User: The target is acylphosphatase from Streptomyces coelicolor: MSEDVRLVAWVRGQVQGVGFRWFTRARALELGGMSGFALNLGDGRVQVVAEGPRERCEGLLEWLRGDDTPGRVDGVTEIWDTPRGGYEGFAIR

The starting binder is a nanobody: QLQLVESGGGLVQAGGSMRLSCAASRNIIFFLVGWHRQAPGKQRELVAKIYGDFIYYADSVKGRFTISRDNTKNTVYLQMNSLKVEDTAVYYCAARSAEELRTYWGQGTQVTVSS

A model of the two together, with the target as the first chain:
Amino acid sequence: MSEDVRLVAWVRGQVQGVGFRWFTRARALELGGMSGFALNLGDGRVQVVAEGPRERCEGLLEWLRGDDTPGRVDGVTEIWDTPRGGYEGFAIR
Amino acid sequence: QLQLVESGGGLVQAGGSMRLSCAASRNIIFFLVGWHRQAPGKQRELVAKIYGDFIYYADSVKGRFTISRDNTKNTVYLQMNSLKVEDTAVYYCAARSAEELRTYWGQGTQVTVSS
């Protein structure tokens, strides 16, 4: 059983076309220890998946909810799950 | 690596106007640039931010403040109109790009609004 967790977050707001996925990747790499991706969804949301130590994933979630993102975040819904593996780095999808 | 210098602060009467400048030591066209403020005894708060064509204002300043950018001068401005005593604070400029793993902060400029 890994100490790692899986964060899946859905971000609502003005979050597409404003650099959001790129800044999310930058923050994830700054925090370190995580792999996953940020994906524009067809309904205007961004999905963020991150696997790694819980503290690192919690730091990313806090950033997604904060004021330091590009664009405007109106809300974030998240779930926590067991890691699935298979990610290399933190991708933009 | 990037230096930011705020200027334009000072004393102004309520209802007045003031423009702050944030001069960057190099090109910031791909940076998310924000103006933040901190009043005595309060937490620092975002006032406005700009990235590309996207602009955001805090509710407390919407309609009164305007953020803009002059890429030829590597400078971001905050035009503050209809100033209120509660706008009194130290104003800070911050910048971050998606390619860099840090946020750069200026030293701040004091804005004091007298009634």

Where does it sit on the target?

Reply: Numbering each chain sequentially, it covers a target helix carrying Trp22, Phe23, Ala26 and Glu30, plus loops and strands around Val18 and from Asp67 to Arg72. All structures and outcomes here are computed predictions, not measurements.

User: Would you expect Phe30Asn+Arg96Ile+Glu99Leu in the binder to destabilise the complex?

Reply: No, predicted stability stays about the same, so the starting design remains the baseline. In CDR3, Ile96 still lies against target Phe23 but loses arginine's salt bridge to target Glu30. Leu99 only grazes target Trp22, and binder position 30 makes no lasting contact either way. New packing elsewhere, on target Thr69 and Leu29, may offset the loss.

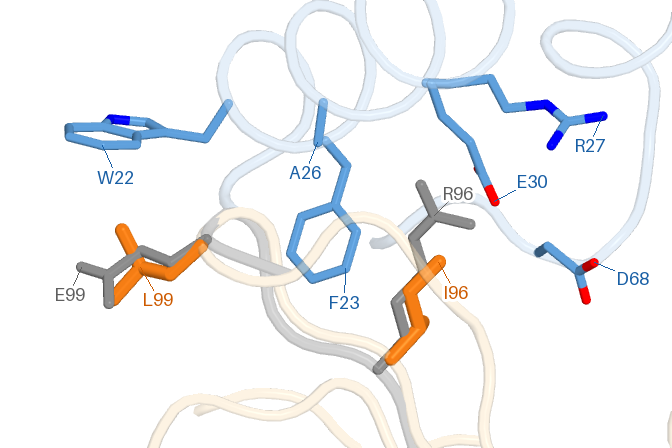
Arg96Ile+Glu99Leu, with old side chains gray, new ones orange, and target residues including Trp22, Phe23 and Glu30 blue. These views use one predicted model apiece and draw its polar contacts as dashes; the text counts only contacts that most of the models share.

User: Does the Tyr56Asn variant show enhanced affinity over the baseline?

Reply: Yes, predicted affinity is enhanced, and this becomes the baseline. In CDR2, tyrosine rests against target Arg72, whereas asparagine hydrogen-bonds to target Gln14. A small amide may suit this polar edge, though other contacts shift too: binder Phe54 leaves target Gln14 and Gly71, and binder Leu101 reaches target Leu29.

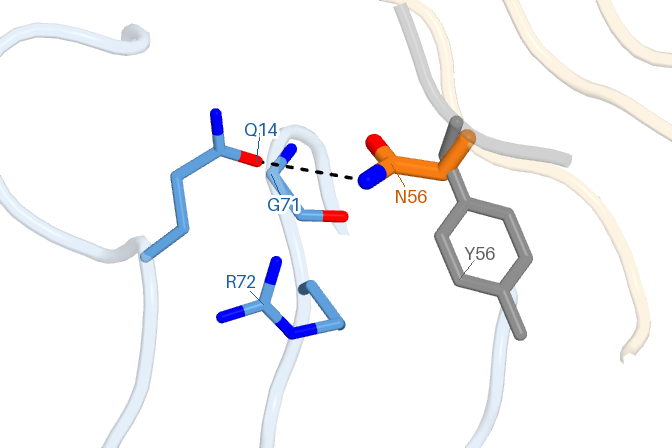
Tyr56Asn beside target Gln14, Gly71 and Arg72.

User: Does Ile29Asp+Phe30Asn+Ala98Pro reduce binding?

Reply: No, it increases predicted binding, and all three edits carry forward. In CDR3, Pro98 meets target Trp22 and Phe23 just as alanine does. The two CDR1 positions turn polar, with no stable target contact before or after. The contacts don't explain the gain or single out an edit.

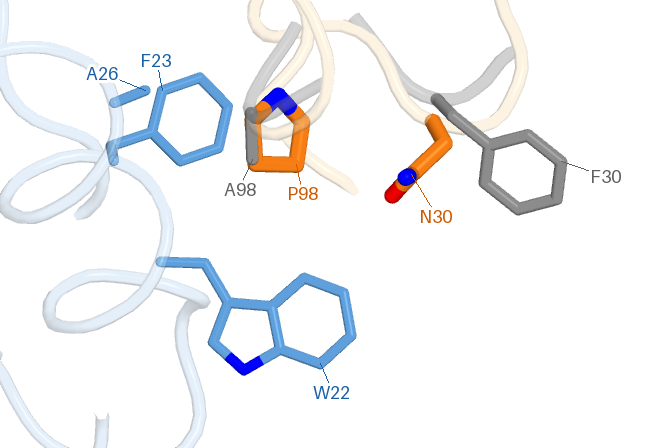
Ala98Pro+Phe30Asn with target Trp22, Phe23 and Ala26.

User: With Arg96Phe, does the binder become less sticky toward the target?

Reply: Yes, it is predicted to be far less sticky, so the baseline stands. Phenylalanine keeps contact with target Phe23 and adds Ala26, but cannot form the salt bridge to Glu30. Since the earlier isoleucine variant tolerates losing that bridge, the ring's bulk or shape may matter alongside the charge.

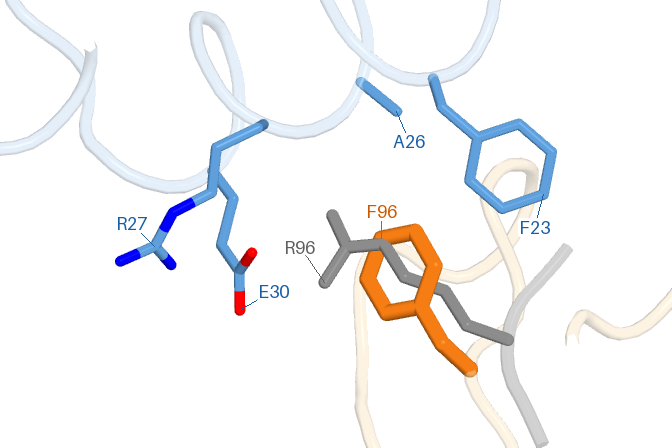
Arg96Phe near target Phe23, Ala26, Arg27 and Glu30.

User: What happens to binding with Leu32Trp+Arg96Phe+Leu101Asn?

Reply: Predicted binding gets far weaker, and the edits are dropped. In the baseline, CDR1's Leu32 nestles against target Phe23 and Pro70, and CDR3's Leu101 lies along the target helix. The variant cannot be placed reliably, so its contacts are unknown. Arg96Phe is already costly alone, leaving the other edits' roles unclear.

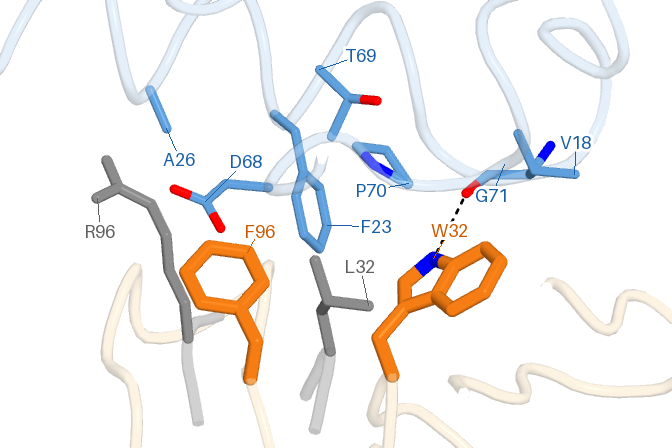
Leu32Trp+Arg96Phe with target Val18, Phe23, Ala26 and Pro70.

User: Does Pro98Tyr reduce the binder's affinity?

Reply: No, it raises predicted affinity and gives a new baseline. Tyrosine has the same target partners as proline, Trp22 and Phe23. Its broad ring plausibly covers these aromatic side chains more fully.

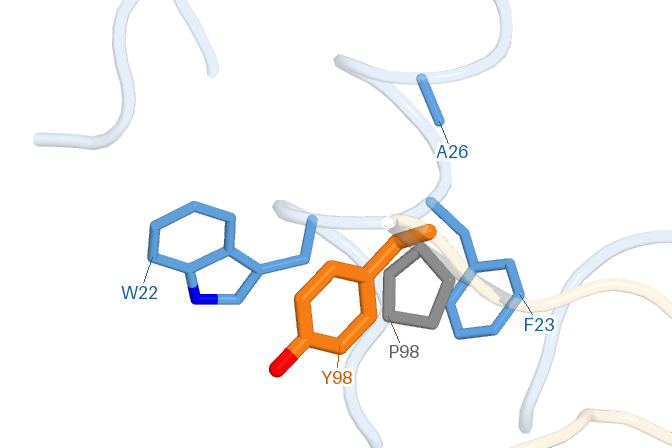
Pro98Tyr beside target Trp22, Phe23 and Ala26.

User: Would you expect Lys49Leu+Arg96Tyr+Arg102Gln to destabilise the complex?

Reply: Yes, the complex is predicted to be greatly destabilised, so the baseline stays. Lys49 in CDR2 normally hydrogen-bonds to the backbone of target Asp67, Thr69 and Gly71, which a leucine side chain cannot do. Binder Arg96 pairs with target Glu30, while binder Arg102 only brushes it. No dependable arrangement emerges for the variant, and the edits' effects cannot be separated.

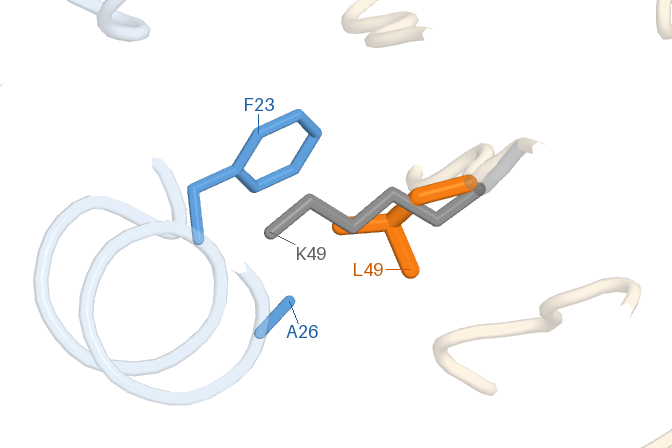
Lys49Leu, with the old binder overlaid on the new pose, and target Phe23 and Ala26.

User: Does the Tyr98Val variant show enhanced affinity over the baseline?

Reply: No, predicted affinity is slightly diminished, so tyrosine stays. Valine still touches target Trp22 and Phe23, probably over less surface. Nearby, binder Arg96 shifts its packing from target Phe23 to Ala26, and binder Leu101 loses that alanine.

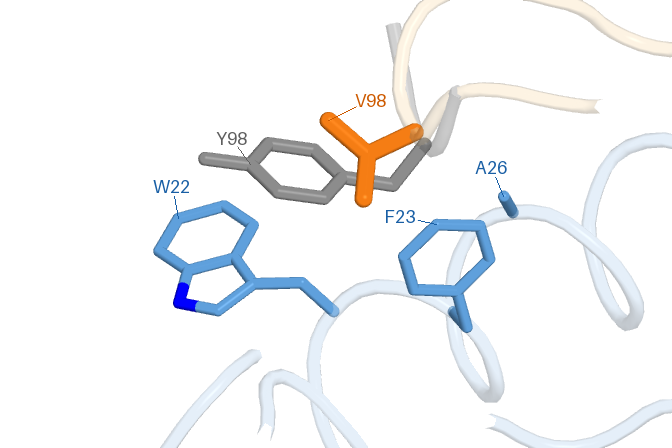
Tyr98Val near target Trp22, Phe23 and Ala26.

User: Does Tyr51Phe+Phe54Tyr+Tyr98Phe reduce binding?

Reply: Yes, it reduces predicted binding and is set aside. Each edit only adds or removes a hydroxyl. In CDR2, Phe51 retains target Val18, Phe23 and Pro70, while Tyr54 keeps target Val18 and gains packing and a backbone hydrogen bond at Gly17. Binder Phe98 keeps both aromatic partners. These contacts don't account for the decline.

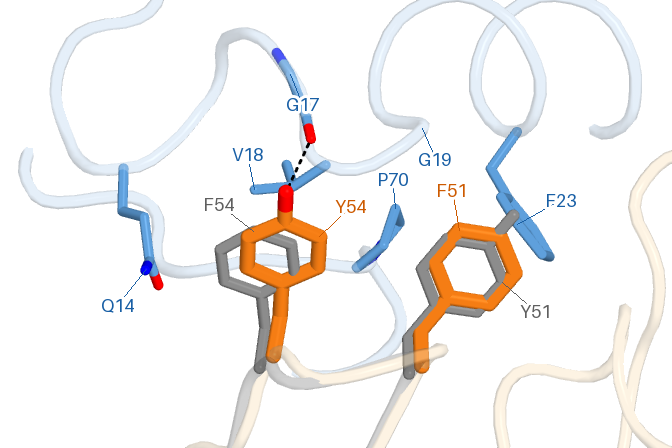
Tyr51Phe+Phe54Tyr with target Gly17, Val18, Phe23 and Pro70.

User: With Leu101Pro, does the binder become less sticky?

Reply: Yes, less sticky in the prediction, so leucine stays. Leucine rests on Ala26 and Leu29 of the target helix, whereas proline only skims Glu30. Losing that hydrophobic contact is a likely cause, and proline may also constrain the loop.

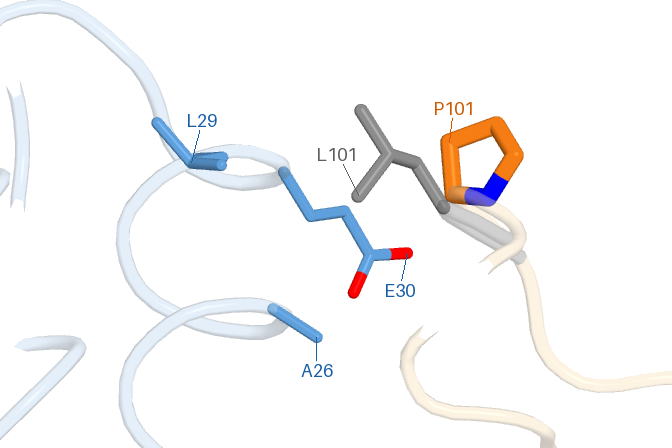
Leu101Pro beside target Ala26, Leu29 and Glu30.

User: What happens to binding if we go with Leu101Tyr?

Reply: Modelled binding gets weaker, and the baseline is unchanged. Tyrosine lies against target Leu29 and Glu30 but gives up Ala26. Leucine's branched shape seems to fit this patch better than a larger, flat ring.

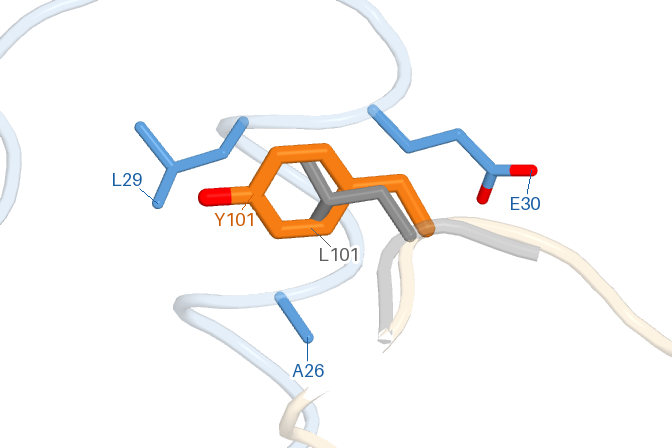
Leu101Tyr near target Ala26, Leu29 and Glu30.

User: Does Leu32Phe+Arg96Phe+Tyr98Phe reduce the binder's affinity?

Reply: Yes, it sharply reduces predicted affinity and is not kept. All three original residues contact target Phe23, so much of that ring's surroundings changes at once. The variant's placement is too uncertain to read contacts from. Arg96Phe could explain much of the loss, so Leu32Phe cannot be judged separately.

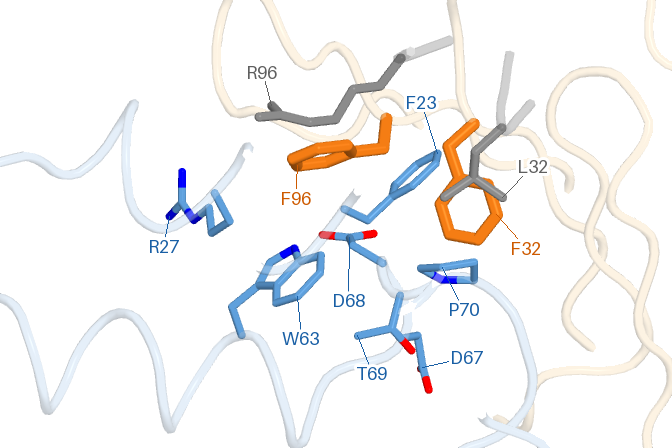
Leu32Phe+Arg96Phe with target Phe23, Arg27 and Pro70.

User: Would you expect Lys49Ser+Ser97Trp+Leu101Tyr to destabilise the complex?

Reply: Yes, severe destabilisation is predicted, and the baseline holds. Serine is probably too short to replace binder Lys49's bonds to the target backbone. Tryptophan adds bulk where binder Ser97 just grazes target Phe23, and Leu101Tyr is unfavorable alone. Without a trustworthy structure, the blame cannot be divided.

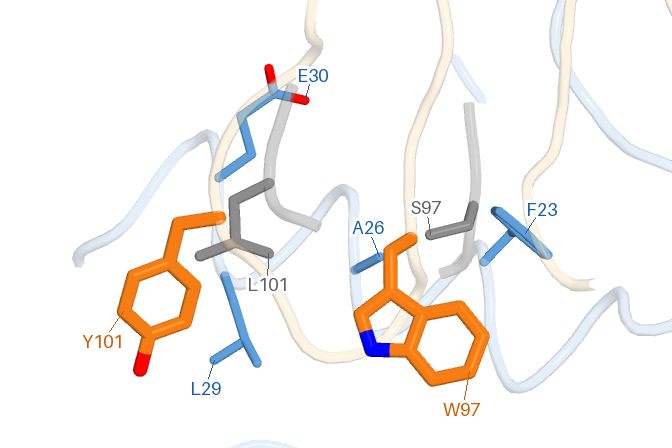
Leu101Tyr+Ser97Trp with target Phe23, Ala26, Leu29 and Glu30.

User: Does the Leu101Arg variant show enhanced affinity over the baseline?

Reply: No, computed affinity is diminished, so leucine remains. Arginine gives up the packing on target Ala26 and Leu29, making only glancing contact with Leu29 and Glu30. No salt bridge forms despite the opposite charges, and binder Arg96 slips off target Phe23. Again, hydrophobic fit appears to matter here.

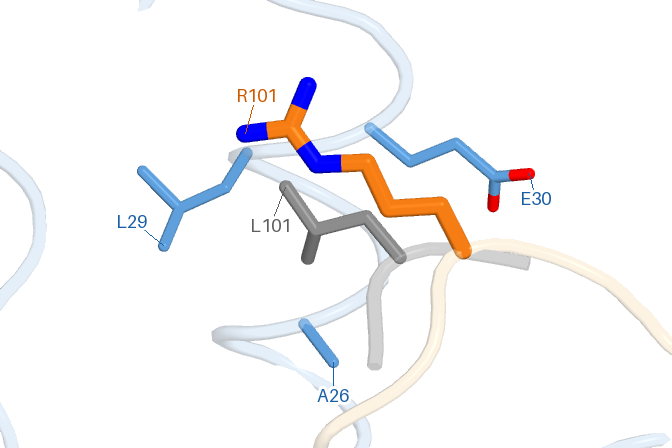
Leu101Arg beside target Ala26, Leu29 and Glu30.

User: Does Phe54Leu reduce binding?

Reply: No, predicted binding holds about level, and the baseline keeps phenylalanine. Leucine preserves the contact with target Val18 and adds Gln14 and Gly71, suggesting that this position does not require a ring.

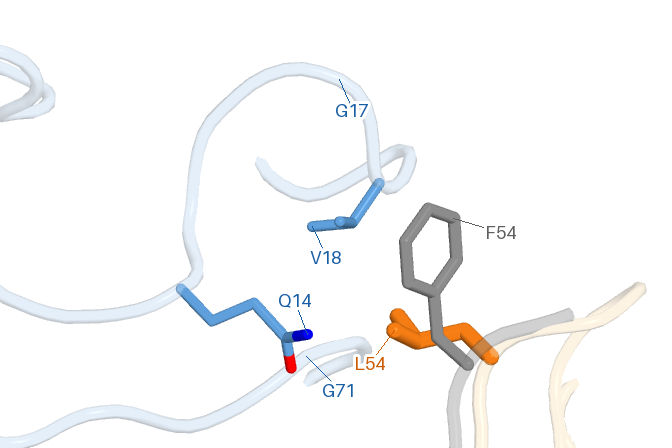
Phe54Leu near target Gln14, Gly17, Val18 and Gly71.

User: With Asn56Tyr+Arg96Ala+Tyr98Phe, does the binder become less sticky?

Reply: Yes, it is expected to be less sticky, so the edits are dropped. Binder Ala96 hardly reaches target Phe23 and lacks arginine's bonds to target Glu30 and the Ala26 backbone. Binder Asn56 has only faint contacts in this baseline, and tyrosine restores packing on target Arg72. Binder Phe98 keeps its partners. Losing arginine may contribute, but so may reversing the earlier gain at position 56.

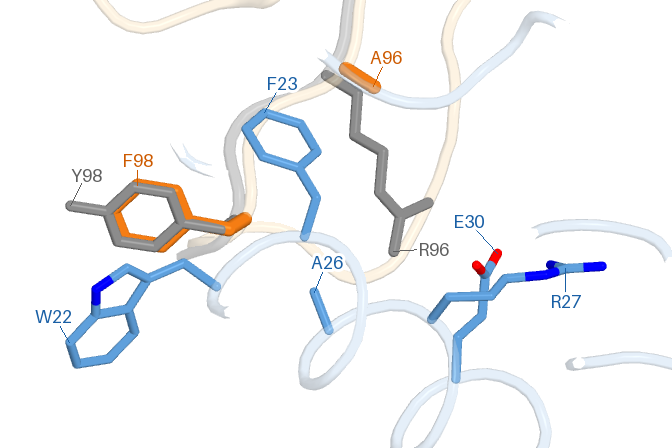
Tyr98Phe+Arg96Ala with target Trp22, Phe23, Ala26 and Glu30.

User: Which design is best overall?

Reply: The one carrying Ile29Asp+Phe30Asn+Tyr56Asn+Ala98Tyr. It is predicted to bind far better than the start, with a confidently modelled interface.

Its sequence is: QLQLVESGGGLVQAGGSMRLSCAASRNIDNFLVGWHRQAPGKQRELVAKIYGDFINYADSVKGRFTISRDNTKNTVYLQMNSLKVEDTAVYYCAARSYEELRTYWGQGTQVTVSS

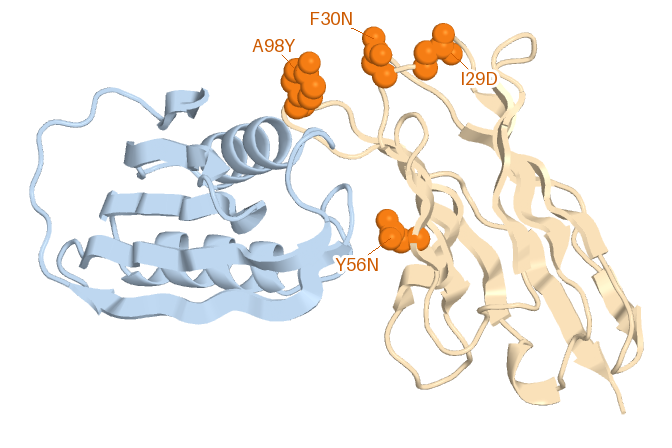
The whole final complex, with the target pale blue, the binder pale orange, and side chains that differ from the start as orange spheres.

User: What does this target want from a binder?

Reply: The predictions favor hydrophobic cover around target Phe23, supplied by binder Leu32, Tyr51 and Tyr98. At position 98, which also meets target Trp22, tyrosine beats proline and narrowly beats valine. Binder position 101 favors leucine against target Ala26 and Leu29, position 54 accepts phenylalanine or leucine against target Val18, and position 56 favors asparagine over tyrosine.

Two positive binder residues provide the main polar links: Lys49 to the target's loop backbone, and Arg96 to target Glu30 and Ala26. The predictions favor keeping both, although Lys49 is never changed alone and one combination tolerates isoleucine at 96. They argue against phenylalanine at 96, against proline, tyrosine or arginine at 101, and for caution with combinations that replace Leu32 or Lys49.